Minibinder designs against a Rhodobacterales helix-turn-helix regulator

The binder covered a long surface on a helix-turn-helix transcriptional regulator from Rhodobacterales. The surface ran from a pair of strands mixing acidic and hydrophobic side chains, across neighbouring helices, to a loop near the target's C-terminus.

Target sequence: MTTKPFGLFCPTSKACEVLNPRWTIQILGELSTGSTRFNDIKRGLPGISPTLLAKRLKEMQQNGLVERIDDPASGVIDYIRTEKAVELDPILEGLARWAQRNVSVDVALEDRDADVLMWTLRNRIVVDALPPGRTVVRFNFSDATSPASTYWLVVRPGVPVELCAADPGFDVDLFIETGVSVMTGIYLGRMSYGREIDSGRFFMSGDKRLEKTIGRWLRLSMYAGVEGLARAV

Starting binder, 75 residues: MSAALEAMVRNAKTIPAILAALKIVRKVLDRVDRNRGLSPKERQRKRTYLIYLIRFLNRQLRQAREEEERERRRR

This is the structural model for those sequences.
């Protein structure tokens, strides 16, 4: 047993025994995006150690949230959500809406991890809203605490969006310069492109069509429209 | 049979239909894992395909839930 039970019988407390272990809910979120491979799950959660991810996945199997599909012939392992785990989706969505209304702006924007932000934004690119060729968008973050402060998204139809932390050598179509906290605030619907551009905290330079249409090709959080958010002053 | 399964998966557009498709694909995957009559190579090919369908359905489910959230806001 890797987690100590609470010793309580309330069903909410029992649910917490399954869901409280660090990263458990975040792993469920990553699996809900279609990831099934250990390395893909880890890439979506760059802050978790490989050792801890393995431990959590084993605990989640024991609790009936994840099924490990081991193919001895190929050595390939896939982790898939059980029906029990899929039932949690609307519950976790309710927690997210609650957090948007009830977690202060300061706490919500405390993390300055550009790697996490950029991986999230990579998954929110609407390729069909971009021109048919290659589109390269460079983000530079003045307040990054991660090893990299500059990232490239390389978008080509028919292939997965590439996220690079080293210069891929392509001409850049759109330069974005801002803070991790500002971009996160926009992503969560707590700040707006218009206001942050006017205040000088968000800058774009390059292809004017890409600038004008950023709200169409870069989707914000599904929770960005939750009403009643605490406003930044 | 495989074509019928794929058609059912690709036609699942509503949240209830996607959830039902996920349940069916998982049941088929469990049966493949337990079928001692399949060679290891046959099992691997079927697993790879069924896991691809599960990945696809999870993405579709998330899309459908995002659309539902947008509709809630307009009310």
């Amino acid at each position: 047993m890797t987690t100590k039970p609470f010793g309580l019988f309330c069903p909410t407390s029992k649910a917490c025994e399954v869901l409280n272990p660090r990263w458990t809910i975040q792993i469920l979120g990553e699996l809900s995006t279609g990831s099934t491979r250990f390395n893909d799950i880890k890439r979506g959660l760059p802050g978790i150690s490989p050792t801890l991810l393995a431990k959590r996945l084993k605990e989640m199997q024991q609790n009936g949230l994840v099924e490990r599909i081991d193919d001895p012939a190929s050595g390939v392992i896939d982790y898939i959500r059980t029906e029990k785990a899929v039932e949690l989706d609307p519950i976790l969505e309710g927690l997210a809406r609650w957090a948007q209304r009830n977690v202060s702006v300061d706490v919500a924007l405390e993390d300055r991890d550009a790697d996490v932000l950029m991986w999230t934004l990579r998954n929110r690119i609407v390729v069909d809203a971009l021109p048919p060729g290659r589109t390269v968008v460079r983000f530079n973050f003045s307040d990054a605490t991660s090893p990299a402060s500059t990232y490239w998204l390389v978008v080509r139809p028919g292939v997965p969006v590439e996220l690079c932390a080293a210069d891929p050598g392509f001409d850049v179509d759109l330069f974005i310069e801002t803070g991790v906290s500002v971009m996160t605030g926009i992503y969560l619907g707590r700040m707006s492109y218009g206001r942050e551009i006017d205040s000088g905290r968000f800058f774009m330079s390059g292809d004017k069509r890409l600038e004008k249409t950023i709200g169409r090709w870069l989707r914000l959080s599904m929770y960005a429209g939750v009403e009643g958010l605490a406003r930044a002053v | 049979m495989s074509a019928a399964l794929e058609a059912m998966v690709r036609n699942a557009k509503t949240i209830p239909a996607i959830l039902a498709a996920l349940k069916i694909v998982r049941k088929v995957l469990d049966r493949v894992d337990r079928n001692r009559g399949l060679s290891p190579k046959e099992r691997q090919r079927k697993r790879t395909y069924l896991i691809y369908l599960i990945r696809f359905l999870n993405r579709q489910l998330r899309q459908a839930r995002e659309e539902e959230e947008r509709e809630r806001r307009r009310r």

The binder's second helix lay against the target's strands, around E67, I69 and I80. Its long third helix ran from target D71, past S32 and E93, to M222 and G225. All structures and changes in binding described here were computed, and none was measured. Substitutions always refer to the binder, and each design was compared with the working design, the best up to that point.

1. With L29Q, R47N and L61E, the model indicated severely impaired binding. No reliable pose emerged. L29, in the second helix, had rested on target I69, while R47, in the third, had formed a salt bridge with target D71. L61 had only grazed the target near D89, where a glutamate might be repelled. Any of the three could have been responsible, and none was kept.

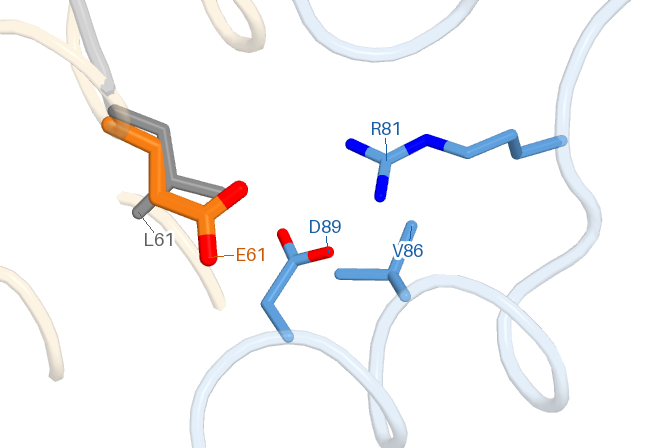
L61E beside target R81, V86 and D89, with the old side chain gray, the new one orange and target residues blue. Dashes in these pictures mark polar contacts in a single prediction; the text follows the consensus of the predictions, so the two can differ.

2. For A4I, I51N and N58E, predicted binding was about the same. The binder shifted pose, giving up the packing of I51 on target I69 and D78 and the hydrogen bond from N58 to target R81. Position 4, in the first helix, made no lasting contact either way. The contacts did not explain why these losses cost so little, and the starting binder remained the working design.

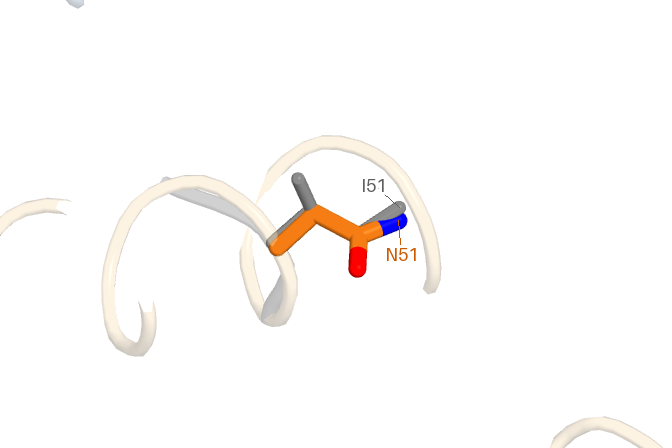
I51N with the old binder laid onto the new pose and no target residue close enough to draw.

3. When S2N and D30H were made, predicted binding went up. In the second helix, D30 had placed a negative charge beside target E67, whereas histidine packed against that glutamate and hydrogen-bonded to it. Replacing repulsion with a bond was the likely benefit, since position 2 stayed clear of the target, although neither change was tested alone. Both entered the working design.

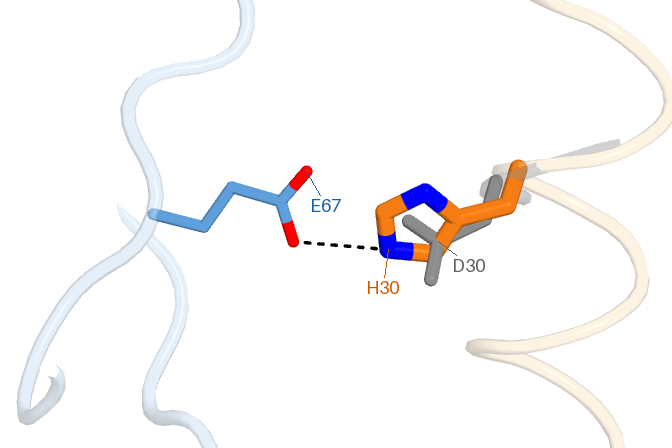
D30H beside target E67.

4. For the E66Q and R73S variant, binding was expected to deteriorate. E66, late in the third helix, had formed salt bridges with target R124 and R219. Glutamine still packed on target M222 but held R124 only by a hydrogen bond, suggesting that the charge mattered. Serine at 73 traded packing on target G225 for a bond to its backbone. The pair was dropped.

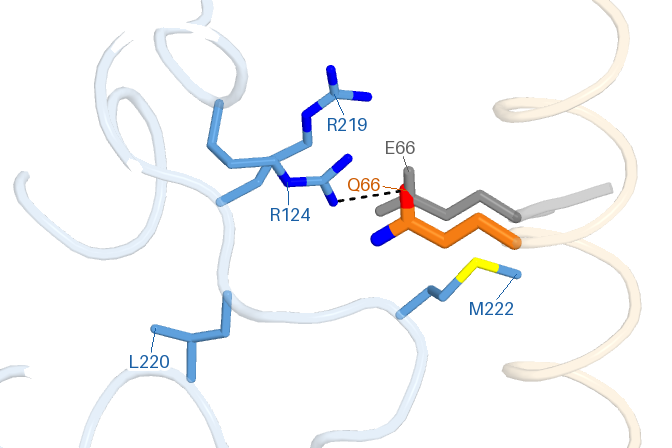
E66Q among target R124, R219 and M222.

5. The computed verdict on R55Q, R59M and R72A was strongly detrimental. R55, midway along the third helix, had hydrogen-bonded to target T36 and paired with D78, whereas glutamine merely packed on target I80. Position 59 remained marginal, and alanine at 72 left target R97, removing a like-charge contact. Binder R62 also lost its bond to target S32. Losing the R55 network seemed the likeliest cause, and the working design stood.

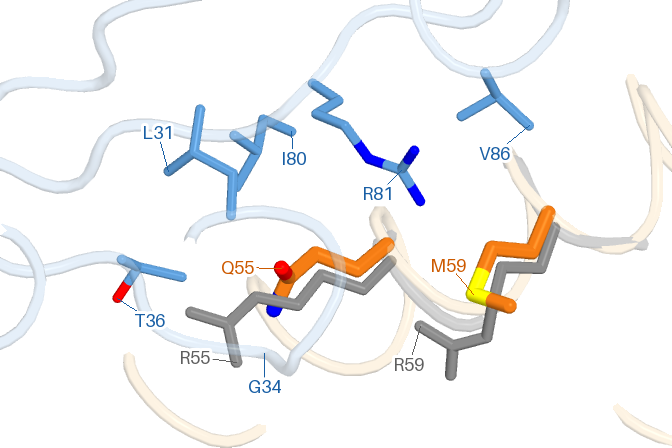
R55Q and R59M near target G34, T36, I80 and R81, with the old binder laid onto the new pose.

6. For R26K with R62T, the model gave greatly impaired binding. It could not place the binder with confidence. R26, in the second helix, had paired with target E67, and R62, in the third, had bonded to target S32 and packed on T33. Both replacements were shorter and may have fallen short of those partners. Neither was retained.

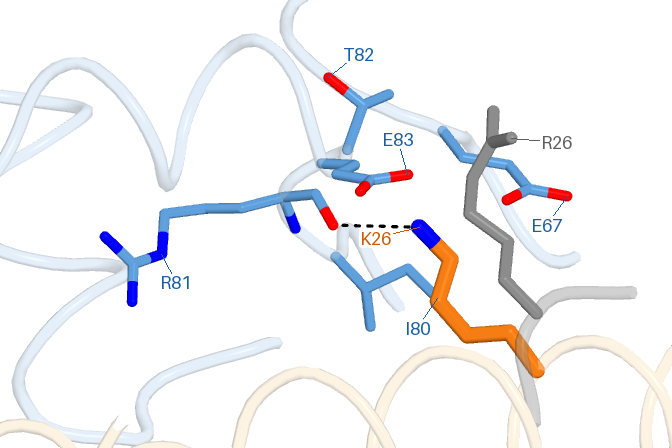
R26K near target E67, I80 and R81.

7. With K23R, R26K and E69D, predicted binding suffered. Arginine at 23, in the second helix, gained a salt bridge with target E83, but lysine at 26 left target E67 for I80 and the backbone of R81. Aspartate at 69 kept the bridge to target R97 while losing the packing on M222. All three were discarded. The pose survived R26K here, which suggested that R62T had contributed to the collapse in design 6.

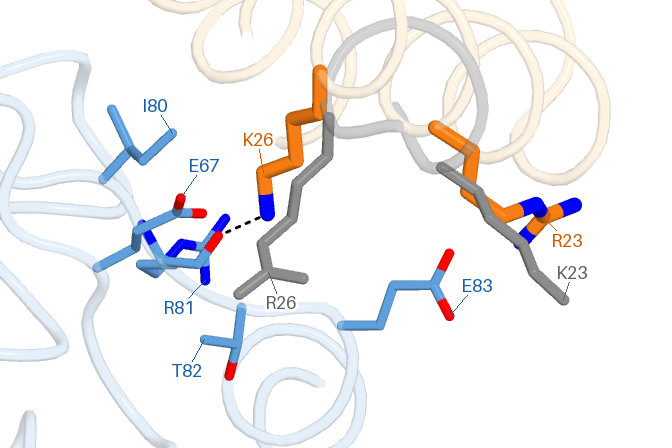
R26K and K23R near target E67, I80, R81 and E83.

8. Making P40G, R47K and E69W raised predicted binding. Near the end of the third helix, tryptophan at 69 exchanged a salt bridge with target R97 for packing on R97, G225 and V226, a patch that plausibly suited a broad ring. Binder R73 also gained a bridge to target E227. Lysine at 47 traded the pairing with target D71 for a bond to the D70 backbone, and position 40 stayed off the interface. The three were carried forward together, their separate contributions unknown.

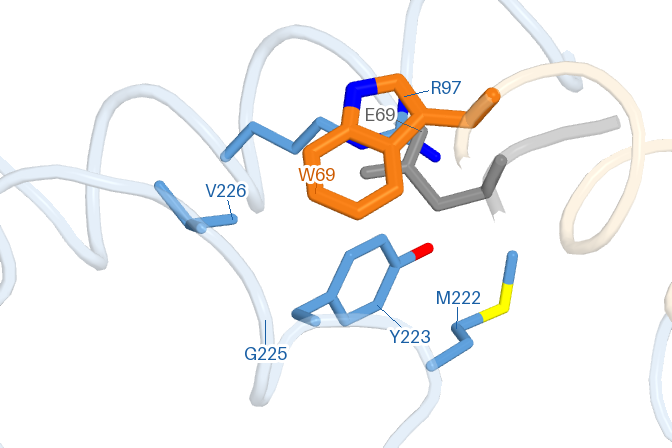
E69W among target R97, M222, G225 and V226.

9. For D33M, K46L and N58Y, the prediction was improved binding. D33, in the second helix, had barely reached the acidic target D70, whereas methionine packed on target I69 and D71. Tyrosine at 58 lay against target G34 and R81 and bonded to the R81 backbone. Position 46 made no steady contact, while binder R26 regained its bridge to target E67. Added packing at two sites probably helped, and this became the working design.

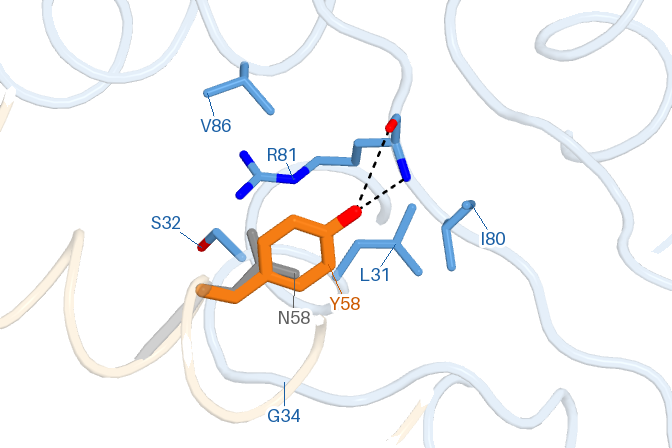
N58Y near target S32, G34, I80 and R81.

10. The combination of R26Y and Y58R was computed to be highly detrimental. It yielded no dependable pose. Tyrosine at 26 could not supply the charge that had paired with target E67, and arginine at 58 replaced a packed ring with a positive charge likely to sit near target R81. Both were rejected.

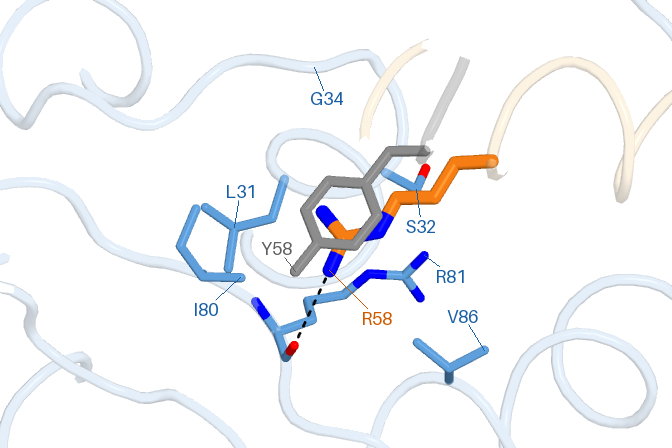
Y58R near target G34, I80 and R81.

11. With L29M, K47H and W69E, modelled binding was sharply impaired. Methionine at 29 still packed on target I69. By this stage K47 bonded to the backbone of target I69 and V76 and paired with D78, but histidine offered only packing. Glutamate at 69 recovered the bridge to target R97 while giving up G225 and V226. The changes at 47 and 69 looked the more costly, and nothing was kept.

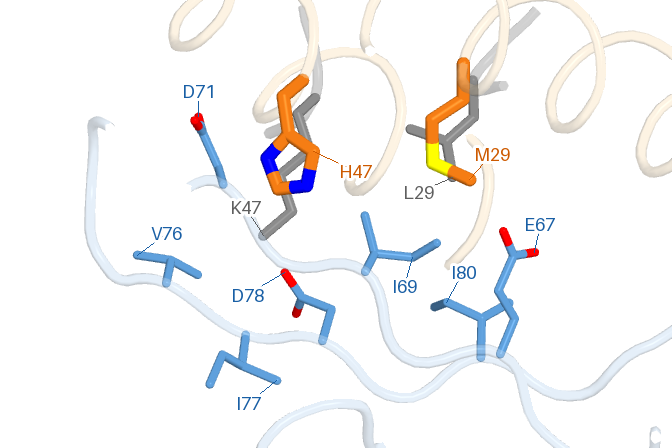
K47H and L29M near target I69, D71, V76 and D78.

12. For K23R, Q44S and R73E, predicted binding was essentially unaffected. Arginine at 23 again paired with target E83, and serine at 44, early in the third helix, swapped packing on target S74 for a bond to D71. Glutamate at 73 lost the bond to the target G225 backbone. Gains and losses may have cancelled, or these outlying positions mattered little. The working design was unchanged.

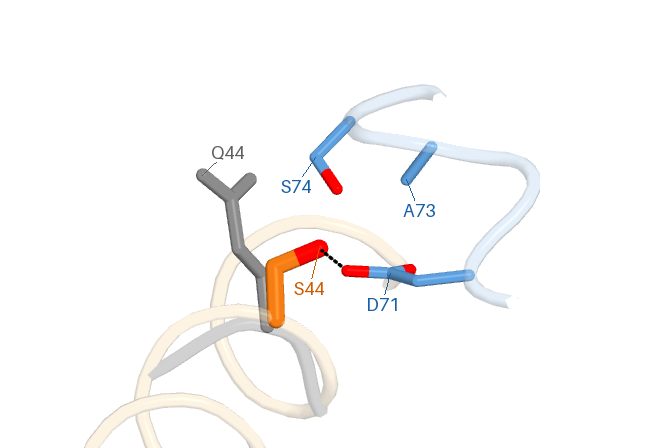
Q44S near target D71, A73 and S74.

13. When M33Q, K47Y and R65I were introduced, expected binding went down. Glutamine at 33 kept contact with target I69 and bonded to the D70 backbone. Tyrosine at 47 packed widely on the strands but lost the salt bridge with target D78, and isoleucine at 65 likewise kept packing but lost the bridge to target E93. Binder W69 also slipped off target G225 and V226. Extra packing apparently did not repay these losses, and the set was dropped.

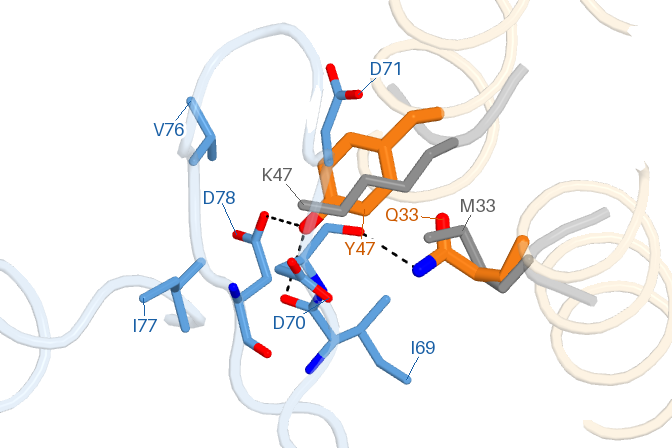
K47Y and M33Q near target I69, D70, D71 and D78.

14. For the R26M and M33S variant, the model predicted a large deterioration in binding. Methionine at 26 lost the bridge to target E67 and only brushed R81, while serine at 33 scarcely reached target I69. Binder K47 also lost its bonds to the target I69 and V76 backbone, suggesting a looser hold along the strands. Neither substitution was adopted.

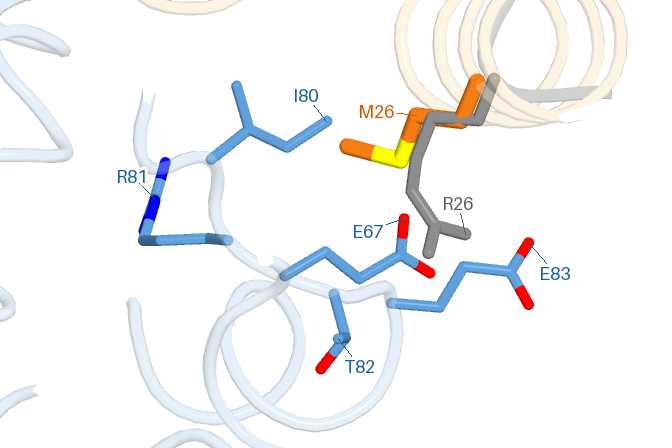
R26M near target E67, I80 and R81.

15. The computed verdict on R26I, L29N and E66Y was heavily detrimental. No trustworthy pose was found. The substitutions removed the charges that had paired with target E67 and R124 and put a polar group where leucine had packed on target I69. Their effects could not be separated, and none was kept.

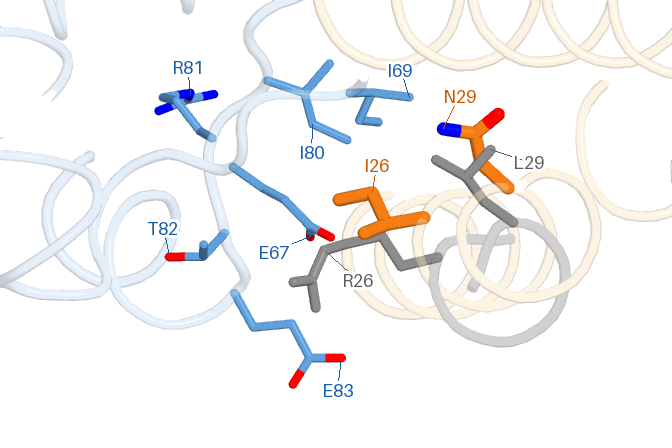
R26I and L29N near target E67, I69 and I80.

The best overall was design 9, carrying S2N, D30H, D33M, P40G, K46L, R47K, N58Y and E69W. It had a confidently modelled interface and was predicted to bind far better than the starting binder.

Final binder: MNAALEAMVRNAKTIPAILAALKIVRKVLHRVMRNRGLSGKERQRLKTYLIYLIRFLYRQLRQAREEEWRERRRR

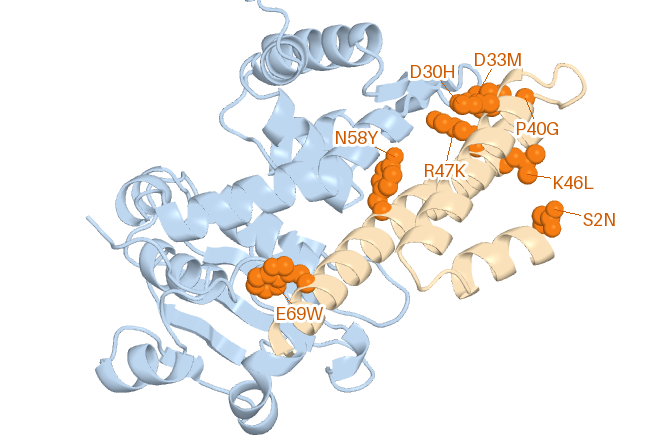
The final complex, with the target pale blue, the binder pale orange and the side chains that differ from the start shown as orange spheres.

Because substitutions came in groups, the preferences at single positions remained inferences. Along the target's strands, the predictions favored arginine at binder position 26 and histidine at 30 against E67, with hydrophobic side chains at 29 and 33 over I69. They also favored lysine at 47 and arginine at 55 for target D78. Every design that replaced R26, even with lysine, was predicted to bind less well.

Further along the third helix, the predictions favored tyrosine at 58 against target G34 and R81, arginine at 62 for S32, and arginine at 65 for E93. Beyond these, they favored glutamate at 66 for target R124 and tryptophan at 69 over R97, G225 and V226. Positions 23, 44 and 73 appeared more tolerant. The things to avoid, as modelled, were acidic residues facing the acidic strands, small or polar replacements at 29 and 33, and removing the charge from 26, 47, 55, 62, 65 or 66.